# Mutating a nanobody against a cyanobacterial DUF3303 protein

The target is a DUF3303 domain-containing protein from Cyanobacteriota.

Target sequence: MERVAVALWSFYREDPEQARRLDPLLAARLSRGWGSLRIECRDLAHRAMVCGVIDLLRPPLEALQLAREIRLVVAGEEPMVFPVSVPLSSSLLTYDESIGE

Starting nanobody, numbered sequentially along the chain: EVQLLESGGGEVQPGGSLRLSCAASGFALKRYFTSWYRQAPGKQREWVSTIIPFDYIFYAESVKGRFTISRDNAKNTLYLQMSSLRAEDTAVYYCARFAPSGPGSTYGTKHKVWGQGTLVTVKP

All structures and binding outcomes here are computed predictions, and none has been tested by experiment.

## Variant 1: Lys112Leu

Should Lys112Leu be adopted, the target is predicted to be held more weakly. In the starting design, Lys112 of CDR3 only grazes the target's Glu62, yet with leucine the complex cannot be modelled reliably. Losing a positive charge near an acidic residue may matter, but so faint a contact is a thin explanation. The starting design remains the running best.

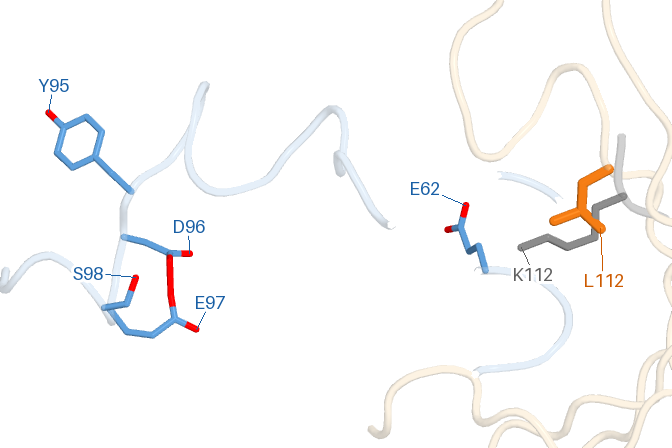
Lys112Leu, with the old side chain in gray, the new one in orange and target residues, including Glu62, Asp96 and Glu97, in blue. Dashes in these pictures mark polar contacts in a single prediction; the description keeps to bonds found in a majority of the models.

## Variant 2: Lys110Trp

For Lys110Trp, the computed consequence for complex formation is a gain. Lys110 in CDR3 has no stable partner, whereas tryptophan lies against the target's Phe11, Pro59 and Thr94. Its broad ring probably covers nonpolar surface that suits a charged lysine poorly.

The binder also shifts. Its Tyr32 now meets target Glu14, and its Ile52 reaches target Val6 and Leu64, while its Thr50 loses a hydrogen bond to the backbone of target Ala63. Trp110 is carried forward.

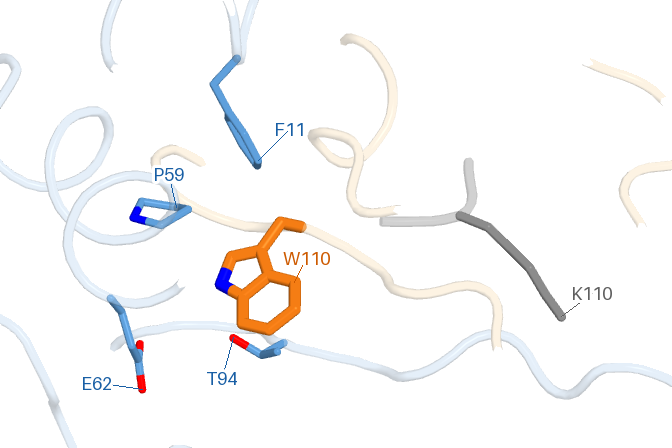
Lys110Trp beside target Phe11, Pro59, Glu62 and Thr94, with the old binder laid onto the new pose.

## Variant 3: Gly102Lys and Tyr107Gln

Introduced into the binder, Gly102Lys and Tyr107Gln give a predicted affinity that is roughly conserved. Both lie in CDR3. Position 102 skims the target's Asp15 as either glycine or lysine, and glutamine gives up the faint contact of Tyr107 with target Asp55 and Leu92. These peripheral contacts seem to contribute little here, and neither mutation is kept.

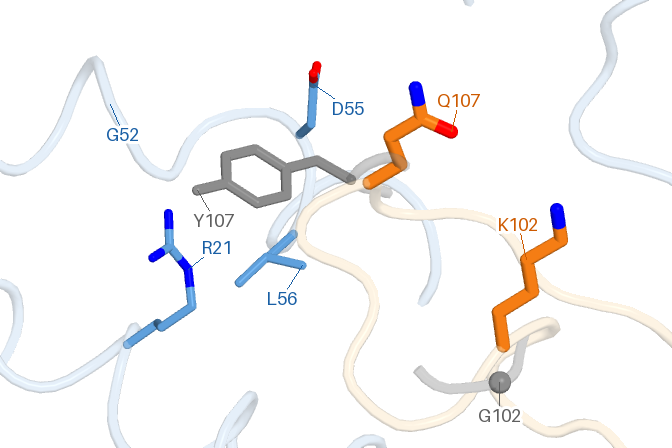
Tyr107Gln and Gly102Lys, shown with target Arg21, Gly52, Asp55 and Leu56.

## Variant 4: Lys30Asp and Phe58Ile

The binder is altered by Lys30Asp and Phe58Ile, and its modelled grip on the target is greatly loosened. In the running best, Phe58 of CDR2 rests against the target's Arg3, Leu64 and Leu66, while Lys30 of CDR1 only brushes target Arg13. The variant has no dependable docked structure. I suspect the loss of the aromatic ring, which is the more engaged side chain, but the charge reversal could also contribute. Both mutations are dropped.

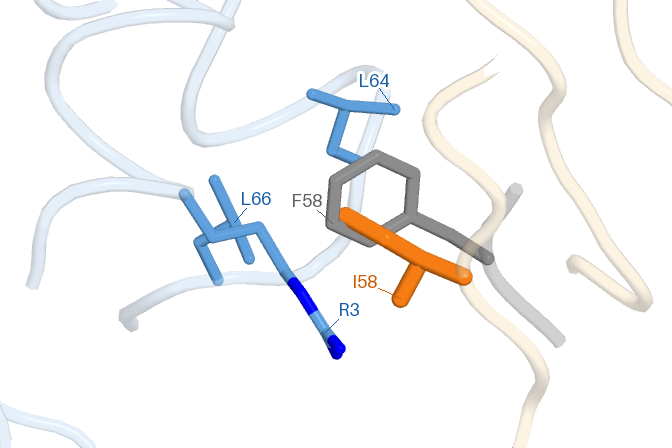
Phe58Ile among target Arg3, Leu64 and Leu66.

## Variant 5: Tyr56Asp

With Tyr56Asp, the binder's predicted affinity for the target falls. Tyr56 in CDR2 hydrogen-bonds to the target's Glu2 and lies along Arg3 and Val6 of the same helix. Aspartate loses the bond and hardly reaches the other residues, so it is probably too short for the site. Elsewhere, binder Ser101 gains a backbone hydrogen bond to target Gln18 and binder Trp110 meets target Glu62, while binder Tyr32 leaves target Glu14. The running best keeps its tyrosine.

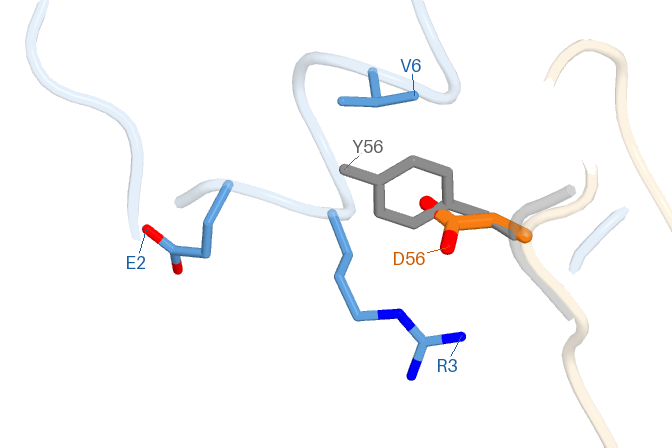
Tyr56Asp next to target Glu2, Arg3 and Val6.

## Variant 6: Thr106Ser

Should Thr106Ser be adopted, the target is expected to be held about equally tightly. Thr106 of CDR3 hydrogen-bonds to the backbone of target Glu14 in the starting design, but it has no lasting contact in the running best, and serine makes none either. Removing a methyl group from an unengaged side chain plausibly costs nothing. The running best is unchanged.

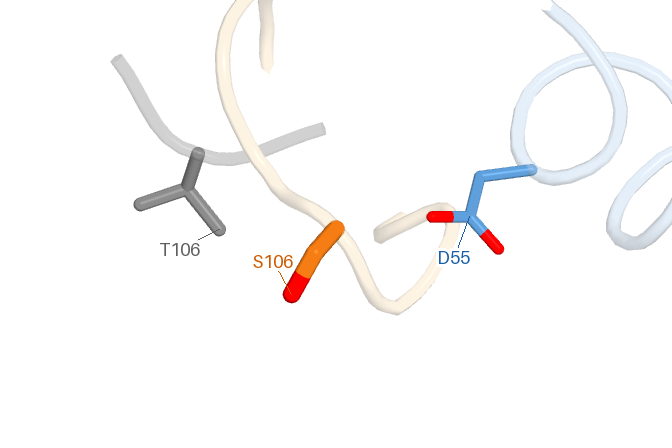
Thr106Ser and target Asp55, with the old binder laid onto the new pose.

## Variant 7: Phe33Pro

The predicted consequence of Phe33Pro for complex formation is a large loss. Phe33 in CDR1 spans two helical stretches of the target, touching Ala7 and Phe11 on one and Pro60 and Leu64 on the other. With proline, the binder cannot be placed with any certainty. Proline probably leaves this hydrophobic site unfilled, and it may also strain the binder's backbone. Phe33 stays.

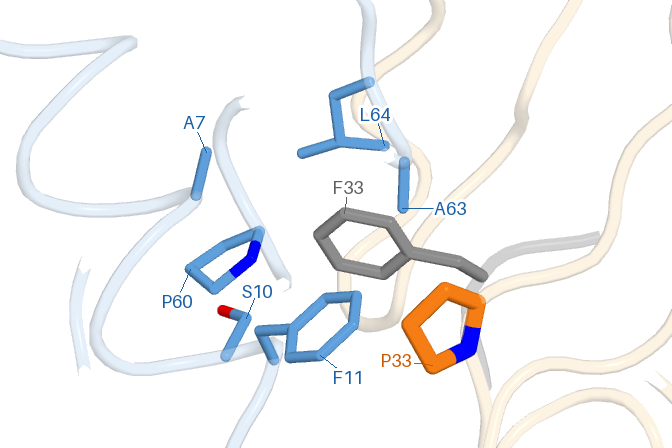
Phe33Pro surrounded by target Ala7, Ser10, Phe11, Pro60, Ala63 and Leu64.

## Variant 8: Phe98Met

Introduced into CDR3, Phe98Met gives a computed affinity that is greatly improved. Phenylalanine and methionine both sit against the target's Ala63, so the contacts do not explain the difference. One possibility is that a slimmer, more flexible hydrophobic side chain fits this space more comfortably than a rigid ring. The variant becomes the running best, carrying Met98 along with Trp110.

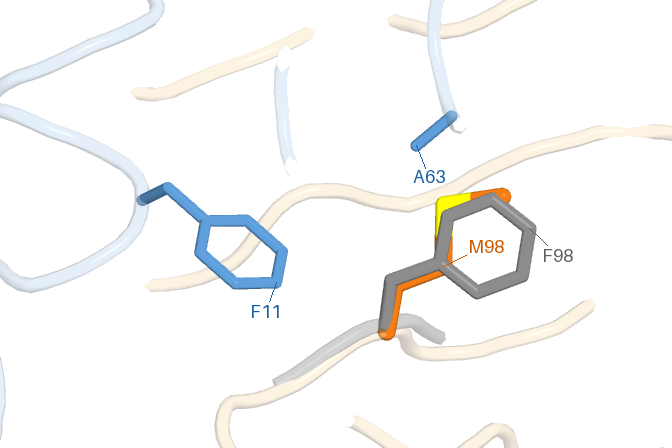
Phe98Met beside target Phe11 and Ala63.

## Variant 9: Phe58Met and Pro100Gln

The binder is altered by Phe58Met and Pro100Gln. Its predicted grip is thereby loosened severely, and no trustworthy model of the complex emerges. Both original residues are well engaged: Phe58 of CDR2 with target Arg3, Leu64 and Leu66, and Pro100 of CDR3 with target Phe11, Tyr12 and Asp15. Methionine lacks the flat ring, and glutamine puts a flexible polar group where proline meets aromatic side chains. Either could be responsible, and neither is kept.

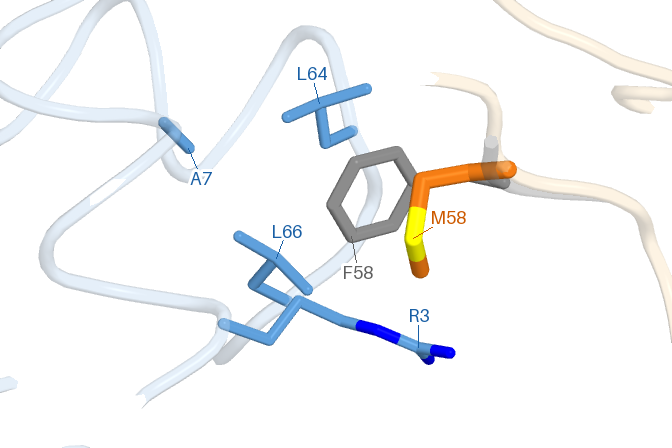
Phe58Met with target Arg3, Ala7, Leu64 and Leu66.

## Variant 10: Phe33Leu and Gly104Glu

When the binder is modified through Phe33Leu and Gly104Glu, its expected affinity falls steeply. Gly104 in CDR3 has no persistent target contact, whereas Phe33 occupies the site formed by target Ala7, Phe11, Pro60 and Leu64. The variant's placement is too uncertain to read new contacts. Leucine may be too small to stand in for the ring, although replacing a glycine could also disturb the shape of CDR3. The running best stands.

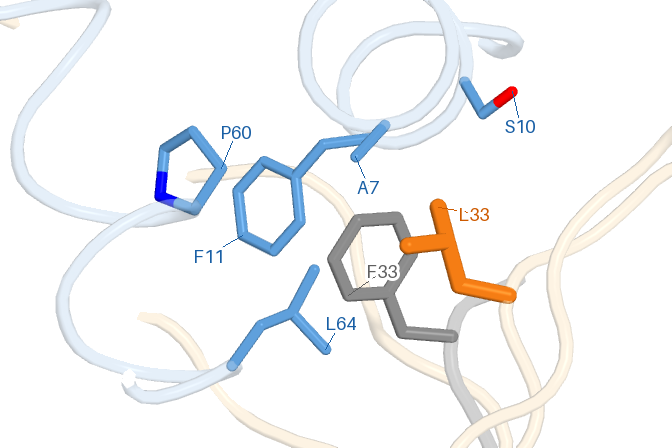
Phe33Leu among target Ala7, Ser10, Phe11, Pro60 and Leu64.

## Variant 11: Tyr56Glu and Lys112Leu

Should Tyr56Glu and Lys112Leu be adopted together, the target is predicted to be held about as tightly as before. Glutamate loses the tyrosine's hydrogen bond to target Glu2, but still lies against target Arg3 and Val6 and forms a salt bridge with that arginine. Its extra methylene apparently supplies the reach that aspartate lacks.

Leu112 gives up a marginal contact with target Glu97, and binder Phe54 settles against target Ser10. Since Lys112Leu alone is unfavorable in the starting design, the mutations may offset each other, or leucine may matter less in this background. Neither is carried forward.

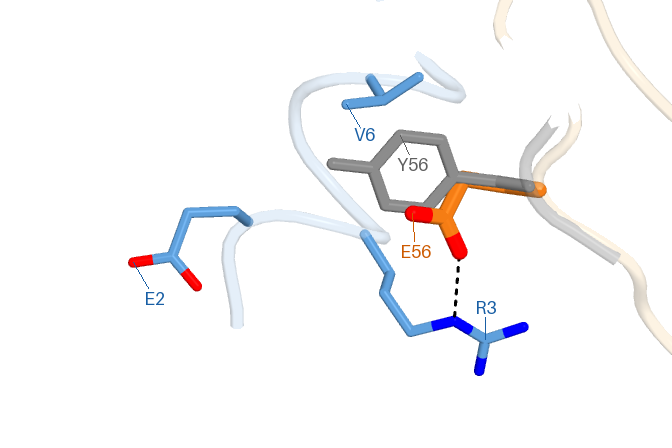
Tyr56Glu alongside target Glu2, Arg3 and Val6.

## Variant 12: Gly102Leu and Lys112Arg

Gly102Leu and Lys112Arg make essentially no difference to computed complex formation. Binder position 102 has no steady partner as either glycine or leucine. Arg112 forms a hydrogen bond with target Glu97, which lysine only grazes, but the bond runs from backbone to backbone and makes no direct use of arginine's charged group. A new hydrogen bond need not improve a design, and the running best stays as it is.

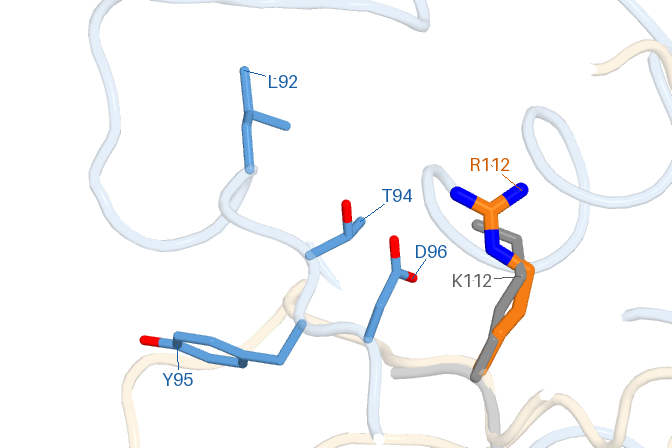
Lys112Arg with target Leu92, Thr94, Tyr95 and Asp96.

## Variant 13: Tyr56Asp

Introduced into the binder that now carries Met98, Tyr56Asp gives a predicted affinity that is again compromised. The hydrogen bond to target Glu2 disappears and contact with target Arg3 and Val6 becomes tenuous, although binder Phe54 gains contact with target Ser10. Glutamate has the same charge and preserves the packing on that arginine and valine, which points to aspartate's short reach as the likelier problem. Tyr56 is retained.

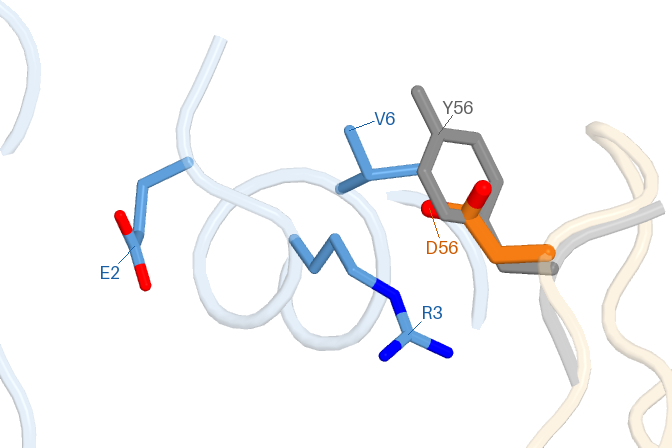
Tyr56Asp shown against target Glu2, Arg3 and Val6.

## Variant 14: Met98Leu and Thr106Ser

The binder is altered by Met98Leu and Thr106Ser, and its modelled grip on the target is tightened. Met98 rests on the target's Ala63, while leucine touches that alanine and target Phe11 only lightly. Binder position 106 remains unengaged, so the contacts offer no clear explanation. The earlier neutral result for Thr106Ser hints that leucine matters more, perhaps by helping CDR3 settle, but leucine is not tested alone. Both mutations enter the running best.

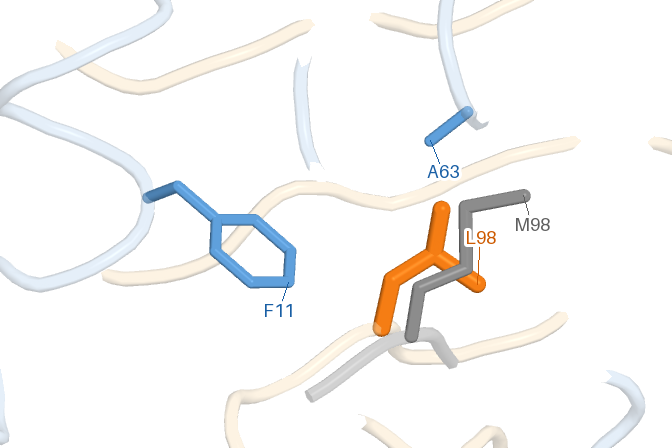
Met98Leu near target Phe11 and Ala63.

## Variant 15: Arg31Asp and His111Leu

With Arg31Asp and His111Leu, the binder's predicted affinity holds about steady. Position 31 in CDR1 faces a target loop with adjacent opposite charges, Arg13 and Glu14. Arginine forms a salt bridge with Glu14 while sitting near the like charge of Arg13. Aspartate reverses the arrangement, pairing with Arg13 while lying against Glu14, which looks like an even trade.

Binder Lys30 also comes close to target Arg13, and Leu111 in CDR3 loses the histidine's slight contact with target Glu97. Neither mutation is kept.

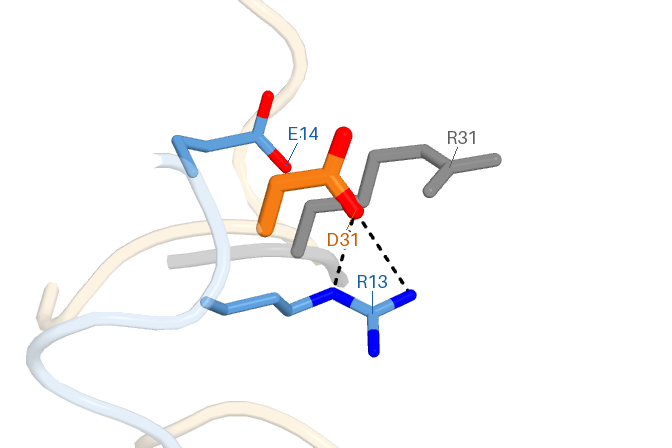
Arg31Asp facing target Arg13 and Glu14.

## Variant 16: Ala99Ser and Lys112Asp

Should Ala99Ser and Lys112Asp be adopted, the target is expected to be held far more weakly. In CDR3 of the running best, Ala99 brushes target Phe11 and Lys112 leans on target Gly100. The variant yields no reliable bound arrangement. Aspartate might be repelled by the target's nearby Glu97 and Glu101, and serine adds a polar group beside a hydrophobic patch, but their effects cannot be separated. Both are discarded.

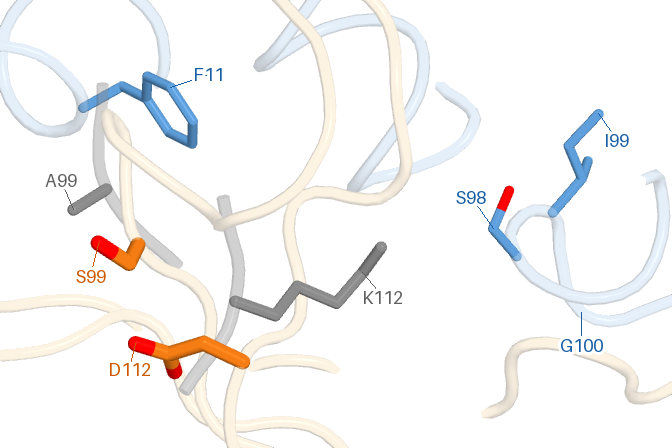
Lys112Asp and Ala99Ser with target Phe11, Ser98, Ile99 and Gly100.

## Variant 17: Phe33Ser

For Phe33Ser, the computed consequence for complex formation is a large loss. The ring that contacts target Ala7, Phe11, Pro60 and Leu64 is gone, and the binder's position becomes uncertain. Serine lacks proline's backbone restrictions yet also fares badly, so the simplest reading of all the substitutions here is that the site needs phenylalanine's large hydrophobic surface. The mutation is not kept.

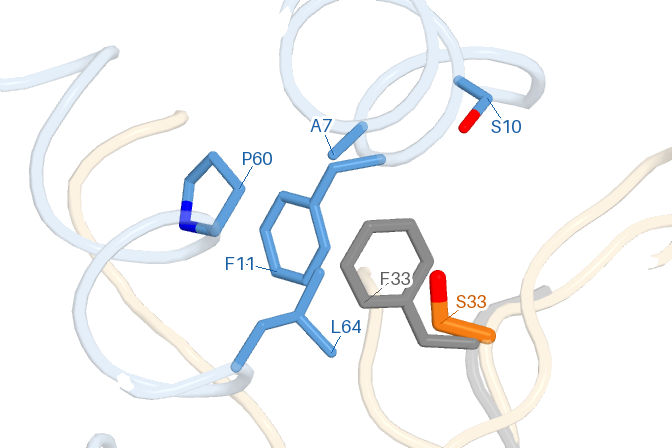
Phe33Ser with target Ala7, Ser10, Phe11, Pro60 and Leu64, the variant laid onto the earlier design's pose.

## The final design

The overall best is variant 14, which differs from the start by Phe98Leu, Thr106Ser and Lys110Trp. It is predicted to bind far better than the starting design, and its interface is modelled with confidence.

Final sequence: EVQLLESGGGEVQPGGSLRLSCAASGFALKRYFTSWYRQAPGKQREWVSTIIPFDYIFYAESVKGRFTISRDNAKNTLYLQMSSLRAEDTAVYYCARLAPSGPGSSYGTWHKVWGQGTLVTVKP

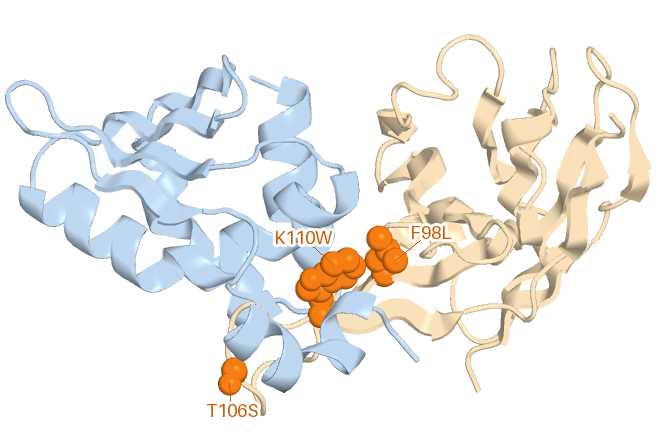
The whole final complex, with the target in pale blue, the binder in pale orange and the side chains that differ from the start as orange spheres.

## What this target wants from a binder

The predictions favor large hydrophobic side chains over the target's helical surface around Ala7, Phe11, Pro59, Pro60, Ala63 and Leu64. The clearest cases are the binder's Phe33 and Trp110, each supported by single mutations. Its Phe58 and Pro100 also look worth preserving, although they are only changed alongside other residues. Binder Trp47, Thr50 and Ile52 add packing around target Leu64, but remain untested.

Bulk is not favored everywhere. At binder position 98, methionine does much better than phenylalanine, and leucine, paired with Ser106, does better still. Position 56 appears to need enough length to reach target Arg3 and Val6, which tyrosine provides and glutamate may as well. Binder positions 31, 102, 106, 107 and 111 tolerate the substitutions tried, mostly in pairs.

The predictions argue against replacing the binder's Phe33 with a smaller residue or its Tyr56 with aspartate. Less certainly, they argue against removing the ring at 58 or placing an acid at 112, where lysine or arginine is the safer choice.